User: The target is the flagellar protein FlbT from Alphaproteobacteria.

Target sequence: MSGLVISLKPNEKFLVNGALLVNGDKRSQICIPNDDTHVLRMSDALHPNDVNTPVKRVYYAVQMILSSDCKAEEMDKDVKAGLDALKAVFEGTPMQIPLEKAMLAFLKGRYYSVLYTLKSLLTIEEELLNRHRKNDPVTLTPKANSPQTNSPQTNSMTRELETARSA

Starting binder sequence: MSQISRYQRLARRFRFSEKINEEIEKKAEEIGKEKEKEVEKESEGKSPEEKKKIERRIYREGANELLPAQVKGLKEIRKEAQ

Backbone model:
């Protein structure tokens, strides 16, 4: 069956076309035949304060479409320009073809697919930036690029809902 | 936080070559001055909540204007890793 197949953990939170859904107490799987449906797992959502790299910025633009914080038309120019920029960075690498496919998916309104491609690129970008920091004596000062450095107790549902609603 | 401060923080988030870092910081200052004026203009007579929405949108737009300079840095790092 074509479309979006979504495997859900017990009590997992996610958005479908802007509506917050919470999975039940058991692992489940749903199929959404319309692959242009706006689906966003709360675990995949970036907090606006964490959007600090080129890949994260393009990711967040697509996230805003999927969360219904912005219409696709509002983000169209920024996402296309961002994807073109990333294609240029990763030309001649294994990510070249996935990024070309992501642009085609974006043009077809398949924004969940675009986000999923960018998610793998987040990992690659992080590795590149971490390697660069290790090779630069000035940036070897520790914890300059650590994940969350504030808010020791804010991995709550409130953060997930805030991410779902904020730009 | 002012728009200028937000873009300066964004520009200093990760380091590239000295030349690229200088380009990014210069651009961030230029964008920050421009976007501060835009926030002031669009926020006239707006509620605090509307002002927050305007500030967030304008920050997002300015961050996208900084992206080409930062992408040069990312491309340089990617080539070094090959």
């Amino acid at each position: 069956m074509s479309g979006l197949v979504i495997s859900l953990k017990p009590n997992e939170k996610f958005l479908v076309n802007g509506a917050l859904l919470v999975n039940g107490d058991k692992r489940s799987q749903i199929c959404i035949p319309n692959d242009d449906t706006h689906v966003l797992r709360m675990s995949d959502a970036l907090h606006p304060n964490d959007v600090n790299t080129p890949v994260k910025r393009v990711y967040y633009a697509v996230q805003m479409i999927l969360s219904s914080d912005c219409k696709a038309e509002e983000m169209d120019k920024d996402v296309k320009a961002g994807l073109d920029a990333l294609k240029a960075v990763f030309e001649g690498t294994p990510m070249q073809i996935p990024l070309e496919k992501a642009m085609l998916a974006f043009l077809k309104g398949r924004y969940y697919s675009v986000l999923y491609t960018l998610k793998s690129l987040l990992t690659i970008e992080e590795e590149l930036l971490n390697r660069h920091r290790k090779n630069d004596p000035v940036t070897l000062t520790p914890k300059a690029n650590s994940p969350q450095t504030n808010s020791p107790q804010t991995n709550s549902m409130t953060r997930e809902l805030e991410t779902a609603r904020s730009a | 936080m002012s728009q200028i401060s937000r873009y300066q923080r964004l520009a200093r988030r990760f380091r590239f070559s000295e030349k690229i870092n200088e380009e990014i910081e210069k651009k961030a200052e230029e964008i920050g001055k421009e976007k501060e004026k835009e926030v002031e203009k669009e926020s006239e007579g707006k509620s605090p909540e509307e002002k927050k929405k305007i500030e967030r949108r304008i920050y997002r737009e300015g961050a996208n204007e900084l992206l080409p300079a930062q992408v040069k840095g990312l491309k340089e790092i990617r080539k070094e890793a090959q």

Advisor: All structures and binding effects discussed here are predictions, not measurements.

User: If the Arg15His/Val71Gln/Lys75Thr/Glu80Ala variant were built, would it beat the starting binder, our incumbent?

Advisor: Probably not; it is predicted to fall far short, with no reliable pose. In the incumbent, Arg15 lies against target Thr139, Val71 against Pro54 and Ala85, and Lys75 against Val89, while Glu80 grazes His132. Polar glutamine may suit Val71's nonpolar patch poorly, but no mutation is tested alone.

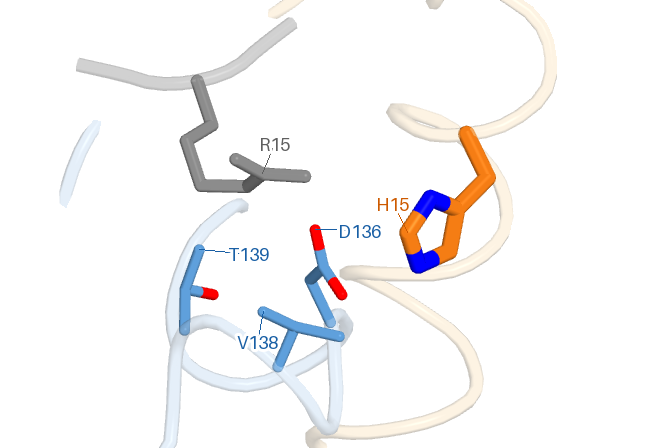
Arg15His overlaid on the incumbent's pose near target Asp136, Val138 and Thr139, with the old side chain gray, the new one orange and target residues blue. These views use one predicted model apiece and draw its polar contacts as dashes; only those that persist from model to model count as bonds in the text.

User: Does Arg12Gly/Arg13Asn/Leu67Asn bring stronger binding?

Advisor: No, predicted binding weakens sharply, and the binder finds no clear placement. Arg12 has no lasting contact to lose, but Arg13 rests on target Asn52, and Leu67 on Pro54 and Arg57. Asparagine would cover that proline ring less well than leucine.

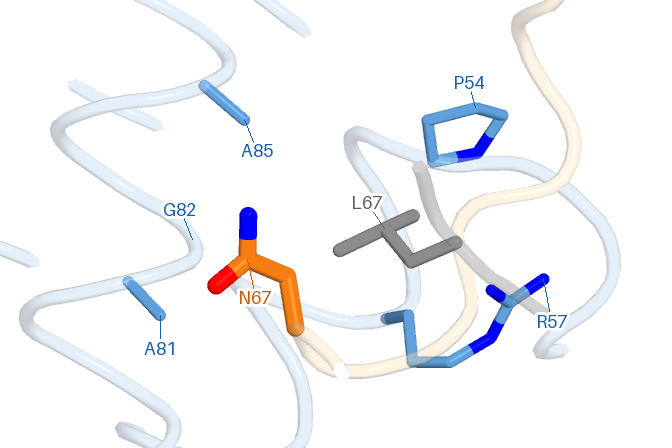
Leu67Asn overlaid on the incumbent's pose near target Pro54, Arg57 and Ala85.

User: Is the Gln8Leu/Arg13Asn/Phe14Tyr version a better binder than the incumbent?

Advisor: Yes, it is predicted to be better, and it becomes the incumbent. Position 8 stays off the target, Asn13 only brushes target Asn52, and Tyr14 gives up phenylalanine's contacts with Asn52, Thr53 and Pro54. The gain seems to come from a shifted pose: binder Arg15 now forms a salt bridge with target Glu126 and lies along Leu129, while binder Leu74 reaches Phe90.

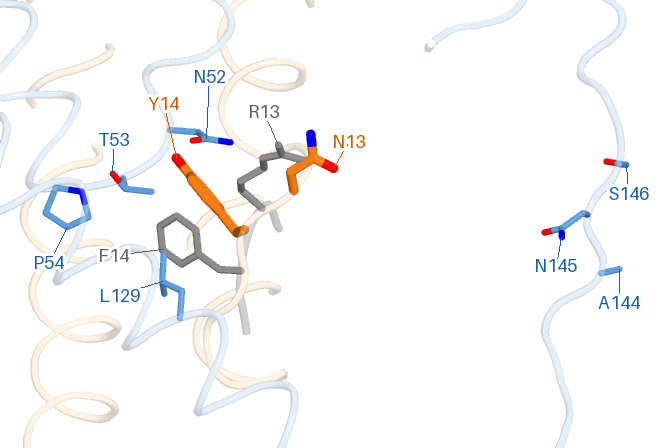
Arg13Asn and Phe14Tyr with target Asn52, Thr53, Pro54 and Leu129.

User: How would you describe the impact of Leu10Tyr/Arg15Ile/Ala63Val/Lys75Ile on binding?

Advisor: Most likely very negative, with no dependable pose. Isoleucine cannot reproduce Arg15's salt bridge to target Glu126 or its hydrogen bond to Asn130. Lys75's contact with target Val89 is also at stake, and Leu10 and Ala63, which both skim target Arg57, become bulkier.

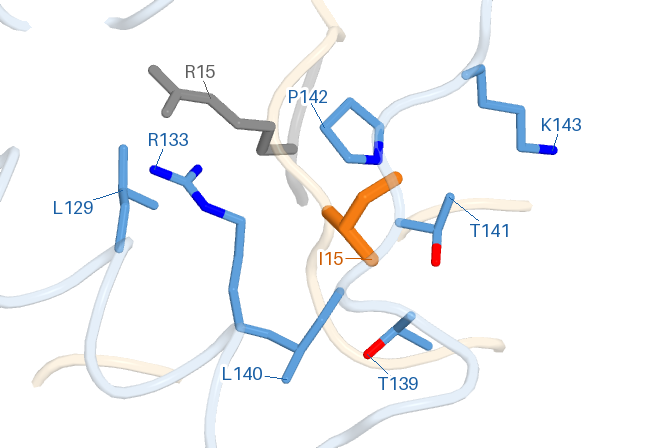
Arg15Ile with target Leu129, Arg133 and Thr139.

User: Would Tyr14Ile/Arg56Leu/Lys75Glu beat the incumbent?

Advisor: Probably not; it is expected to fall far behind, and its placement is uncertain. Of the replaced residues, only Lys75 steadily touches the target, at Val89. Glutamate reverses the charge and offers less hydrocarbon for packing, though that hardly explains so large a drop.

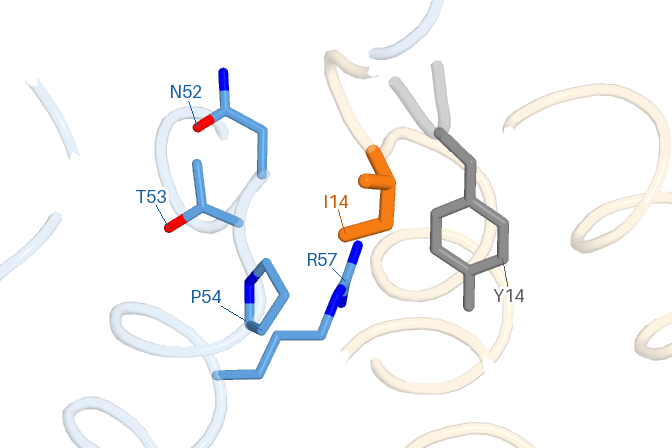
Tyr14Ile with target Asn52, Thr53, Pro54 and Arg57.

User: Does Tyr14Leu/Arg15Leu/Leu67Ile/Ile77Phe strengthen binding?

Advisor: No, modelled binding is much weaker, without a convincing pose. Tyr14 has no stable contact, but Leu15 lacks the charge to pair with target Glu126. The other mutations stay hydrophobic yet change shape, which may spoil Leu67's fit on target Pro54 and Arg57, or Ile77's on Leu128 and His132.

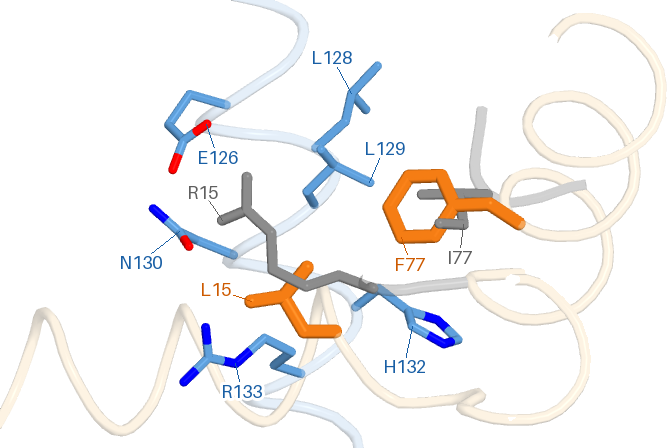
Arg15Leu and Ile77Phe overlaid on the incumbent's pose near target Glu126, Leu128, Leu129 and His132.

User: Is Tyr14Leu/Arg15Val/Gln70Lys/Lys75Trp a better binder?

Advisor: No, it is predicted to be far poorer, and no trustworthy pose emerges. Valine cannot keep Arg15's salt bridge to target Glu126. Lysine adds a charge where Gln70 meets target Pro54, and tryptophan puts a large ring where Lys75 meets Val89. Any of these could contribute.

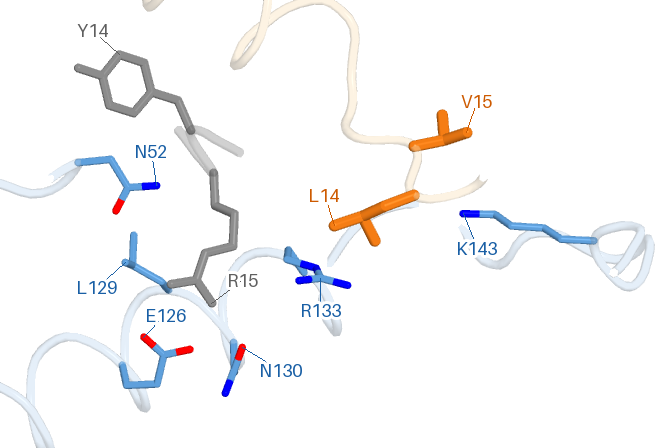
Arg15Val and Tyr14Leu overlaid on the incumbent's pose near target Asn52, Glu126 and Leu129.

User: What effect does Tyr14Lys/Arg15Gly/Gln82Asn have on binding?

Advisor: A negative one, most likely. The binder still docks, but shifts. Gly15 merely skims target Leu129 and His132, losing arginine's links to Glu126 and Asn130, and binder Val71 slips off target Ala85. Lys14's faint contact with target Arg133 apparently cannot compensate, and position 82 remains uninvolved.

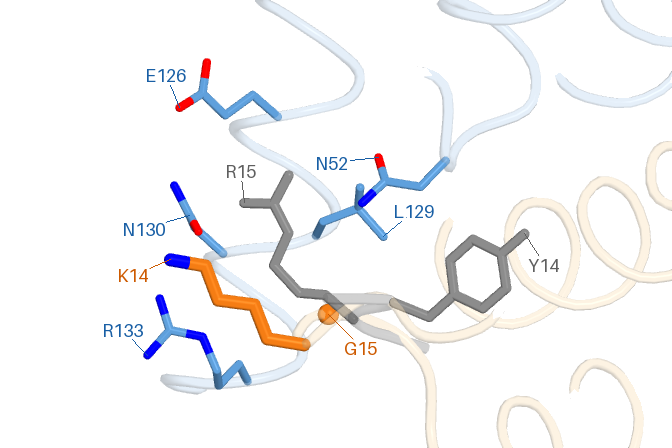
Arg15Gly and Tyr14Lys with target Glu126, Leu129, Asn130 and Arg133.

User: If Tyr14Phe/Ala63Asn/Leu67Asn were made, would it outdo the incumbent?

Advisor: Probably not; it is predicted to trail badly, in a different pose. Asn67 loses leucine's packing on target Pro54 and Arg57, Asn63 loses alanine's light touch on Arg57, and Phe14 only grazes target Ala81 and Gly82. Both variants containing Leu67Asn fare badly, suggesting that this spot needs a nonpolar side chain.

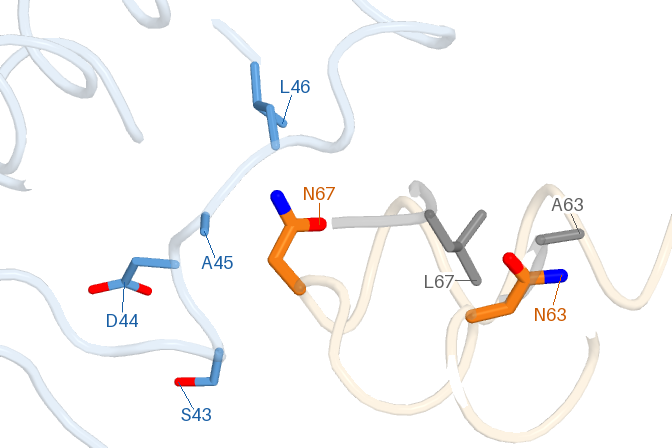
Leu67Asn and Ala63Asn, with the old binder overlaid on the new pose, near target Ser43, Asp44, Ala45 and Leu46.

User: Does Ser17Glu/Arg56His/Asn64Ala tighten binding?

Advisor: No, computed binding drops steeply, leaving the pose unresolved. Ser17 only brushes target His132, and Arg56 has no regular partner. The clearest loss is Asn64's hydrogen bond to target Asp78, which alanine's methyl group cannot make.

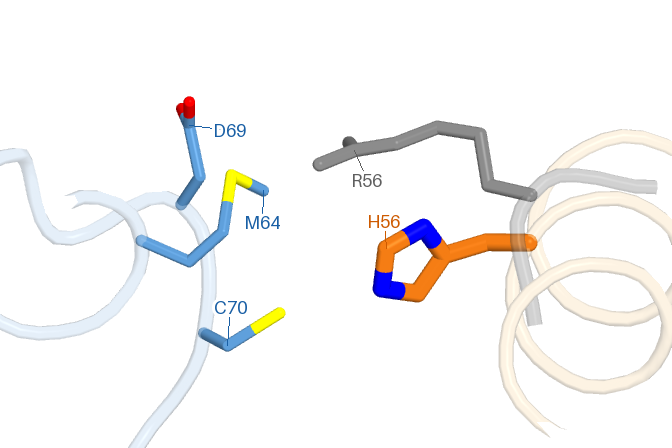
Arg56His overlaid on the incumbent's pose near target Met64, Asp69 and Cys70.

User: Is the Asn64Glu/Leu67Ile/Arg78Gln version the better binder?

Advisor: No, it is expected to be much poorer, with no credible pose. Glu64 would bring a negative charge to target Asp78, replacing a hydrogen bond with likely repulsion. Arg78 bonds to the backbone of target Val89 and lies across Phe90, Thr93 and Leu128, a span that shorter glutamine may not cover. Ile67 also alters the shape facing target Pro54.

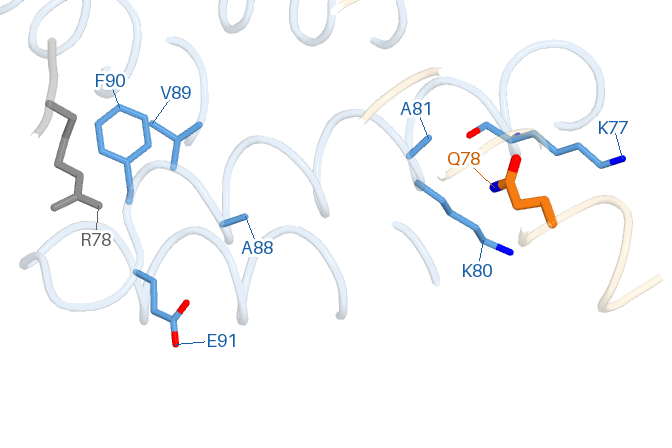
Arg78Gln overlaid on the incumbent's pose near target Ala88, Val89 and Phe90.

User: How would you describe the impact of Arg15Trp/Arg60Leu/Arg78Trp?

Advisor: Strongly negative, most likely, and the binder cannot be placed with confidence. Arg15 pairs with target Glu126, Arg60 rests on Met75, and Arg78 bonds to Val89's backbone. Arginine combines a flexible stem for packing with a charged, hydrogen-bonding tip, and neither tryptophan nor leucine offers both.

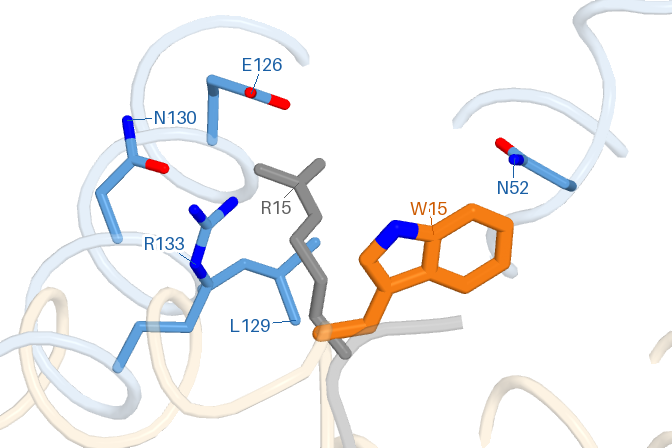
Arg15Trp overlaid on the incumbent's pose near target Glu126, Leu129 and Asn130.

User: Would a Phe16Leu/Leu74Val/Lys75Met variant beat the incumbent?

Advisor: Probably not; it is predicted to fall well short, lacking a reliable pose. Leu74 fills the space among target Pro54, Val89, Phe90 and Glu125, where smaller valine may leave a gap. Phe16 gives up the ring that rests on target Leu129. Methionine could plausibly mimic Lys75's packing on target Val89, but its separate effect is unknown.

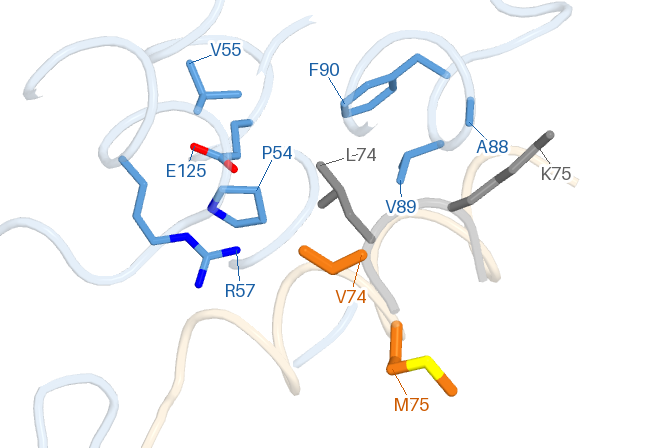
Leu74Val and Lys75Met with target Pro54, Val89, Phe90 and Glu125.

User: Does Ser5Glu/Arg9Lys/Leu10Asn/Arg12Gly bring stronger binding?

Advisor: Yes, stronger binding is predicted, making this the incumbent. Leu10 only skims target Pro48, Val51, Asn52 and Arg57, whereas Asn10's amide hydrogen-bonds to the backbone of Asn49. Lys9 loses arginine's contact with that residue, Gly12 newly brushes target Asn52, and position 5 stays clear.

The pose shifts too: binder Tyr7 meets target Gln153, and binder Arg56 forms backbone hydrogen bonds with Gln153 and Thr154. These new contacts may explain the gain, but no single mutation can be credited.

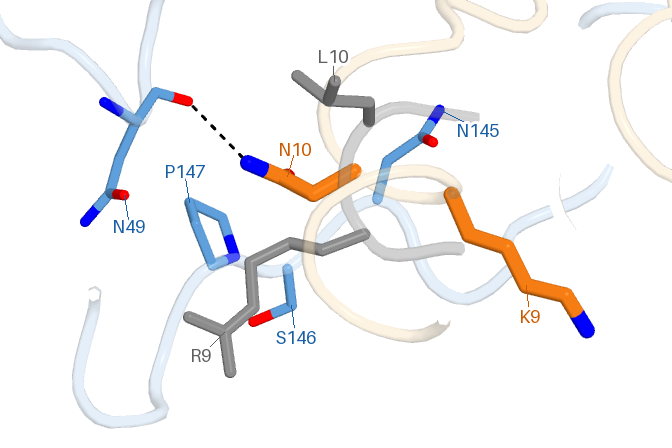
Leu10Asn and Arg9Lys, with the old binder overlaid on the new pose, near target Asn49, Ser146 and Pro147.

User: Is Asn13Arg/Val71Glu/Ile77Ala/Ala81Glu a better binder?

Advisor: No, it is modelled as far poorer, with no clear pose. Glu71 would press a charge against nonpolar target Pro54 and Ala85, and Ala77 would remove much of isoleucine's packing on Leu128 and His132. Asn13, which rests on target Asn52, and Ala81, which grazes Leu128 and Arg131, also become larger and charged.

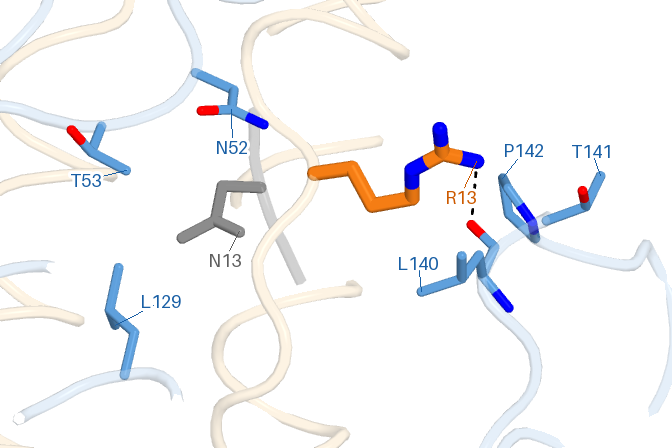
Asn13Arg with target Asn52, Thr53 and Leu129.

User: Which design is best overall?

Advisor: The one combining Gln8Leu/Arg13Asn/Phe14Tyr with Ser5Glu/Arg9Lys/Leu10Asn/Arg12Gly. It is predicted to bind far better than the starting binder, with a confidently modelled interface.

Final sequence: MSQIERYLKNAGNYRFSEKINEEIEKKAEEIGKEKEKEVEKESEGKSPEEKKKIERRIYREGANELLPAQVKGLKEIRKEAQ

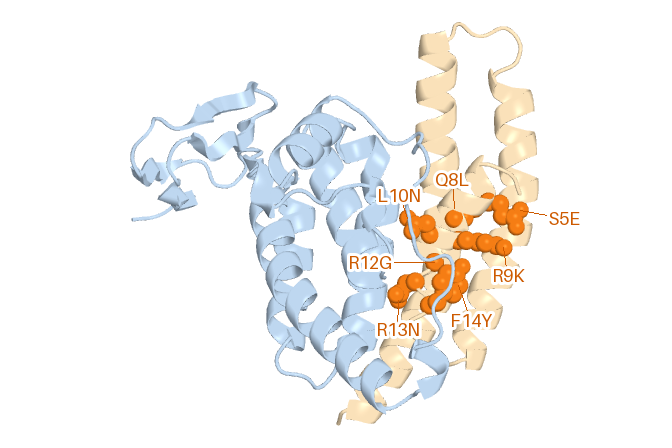
The final complex, with the target pale blue, the binder pale orange and side chains that differ from the start as orange spheres.

User: What does this target want from a binder?

Advisor: The predictions favor a nonpolar face on the binder's third helix: Leu67, Val71 and Leu74 around target Pro54, and Ile77 on Leu128 and His132. Long side chains flank it, with Lys75 on target Val89 and Arg78 reaching Val89's backbone, Phe90 and Leu128.

They also favor well-matched polar partners: binder Asn64 for target Asp78, Asn10 for Asn49's backbone, and Arg56 for the backbone around Gln153. In the binder's loop, Arg15 supplies a positive charge for target Glu126, while Phe16 covers Leu129.

The predictions argue against shrinking the nonpolar face or making it polar, placing an acid opposite target Asp78, and replacing binder Arg15, Lys75 or Arg78. Both gains instead come from mutations in the first helix and adjoining loop that leave these residues intact. Every variant carries several mutations, so each positional preference remains an inference.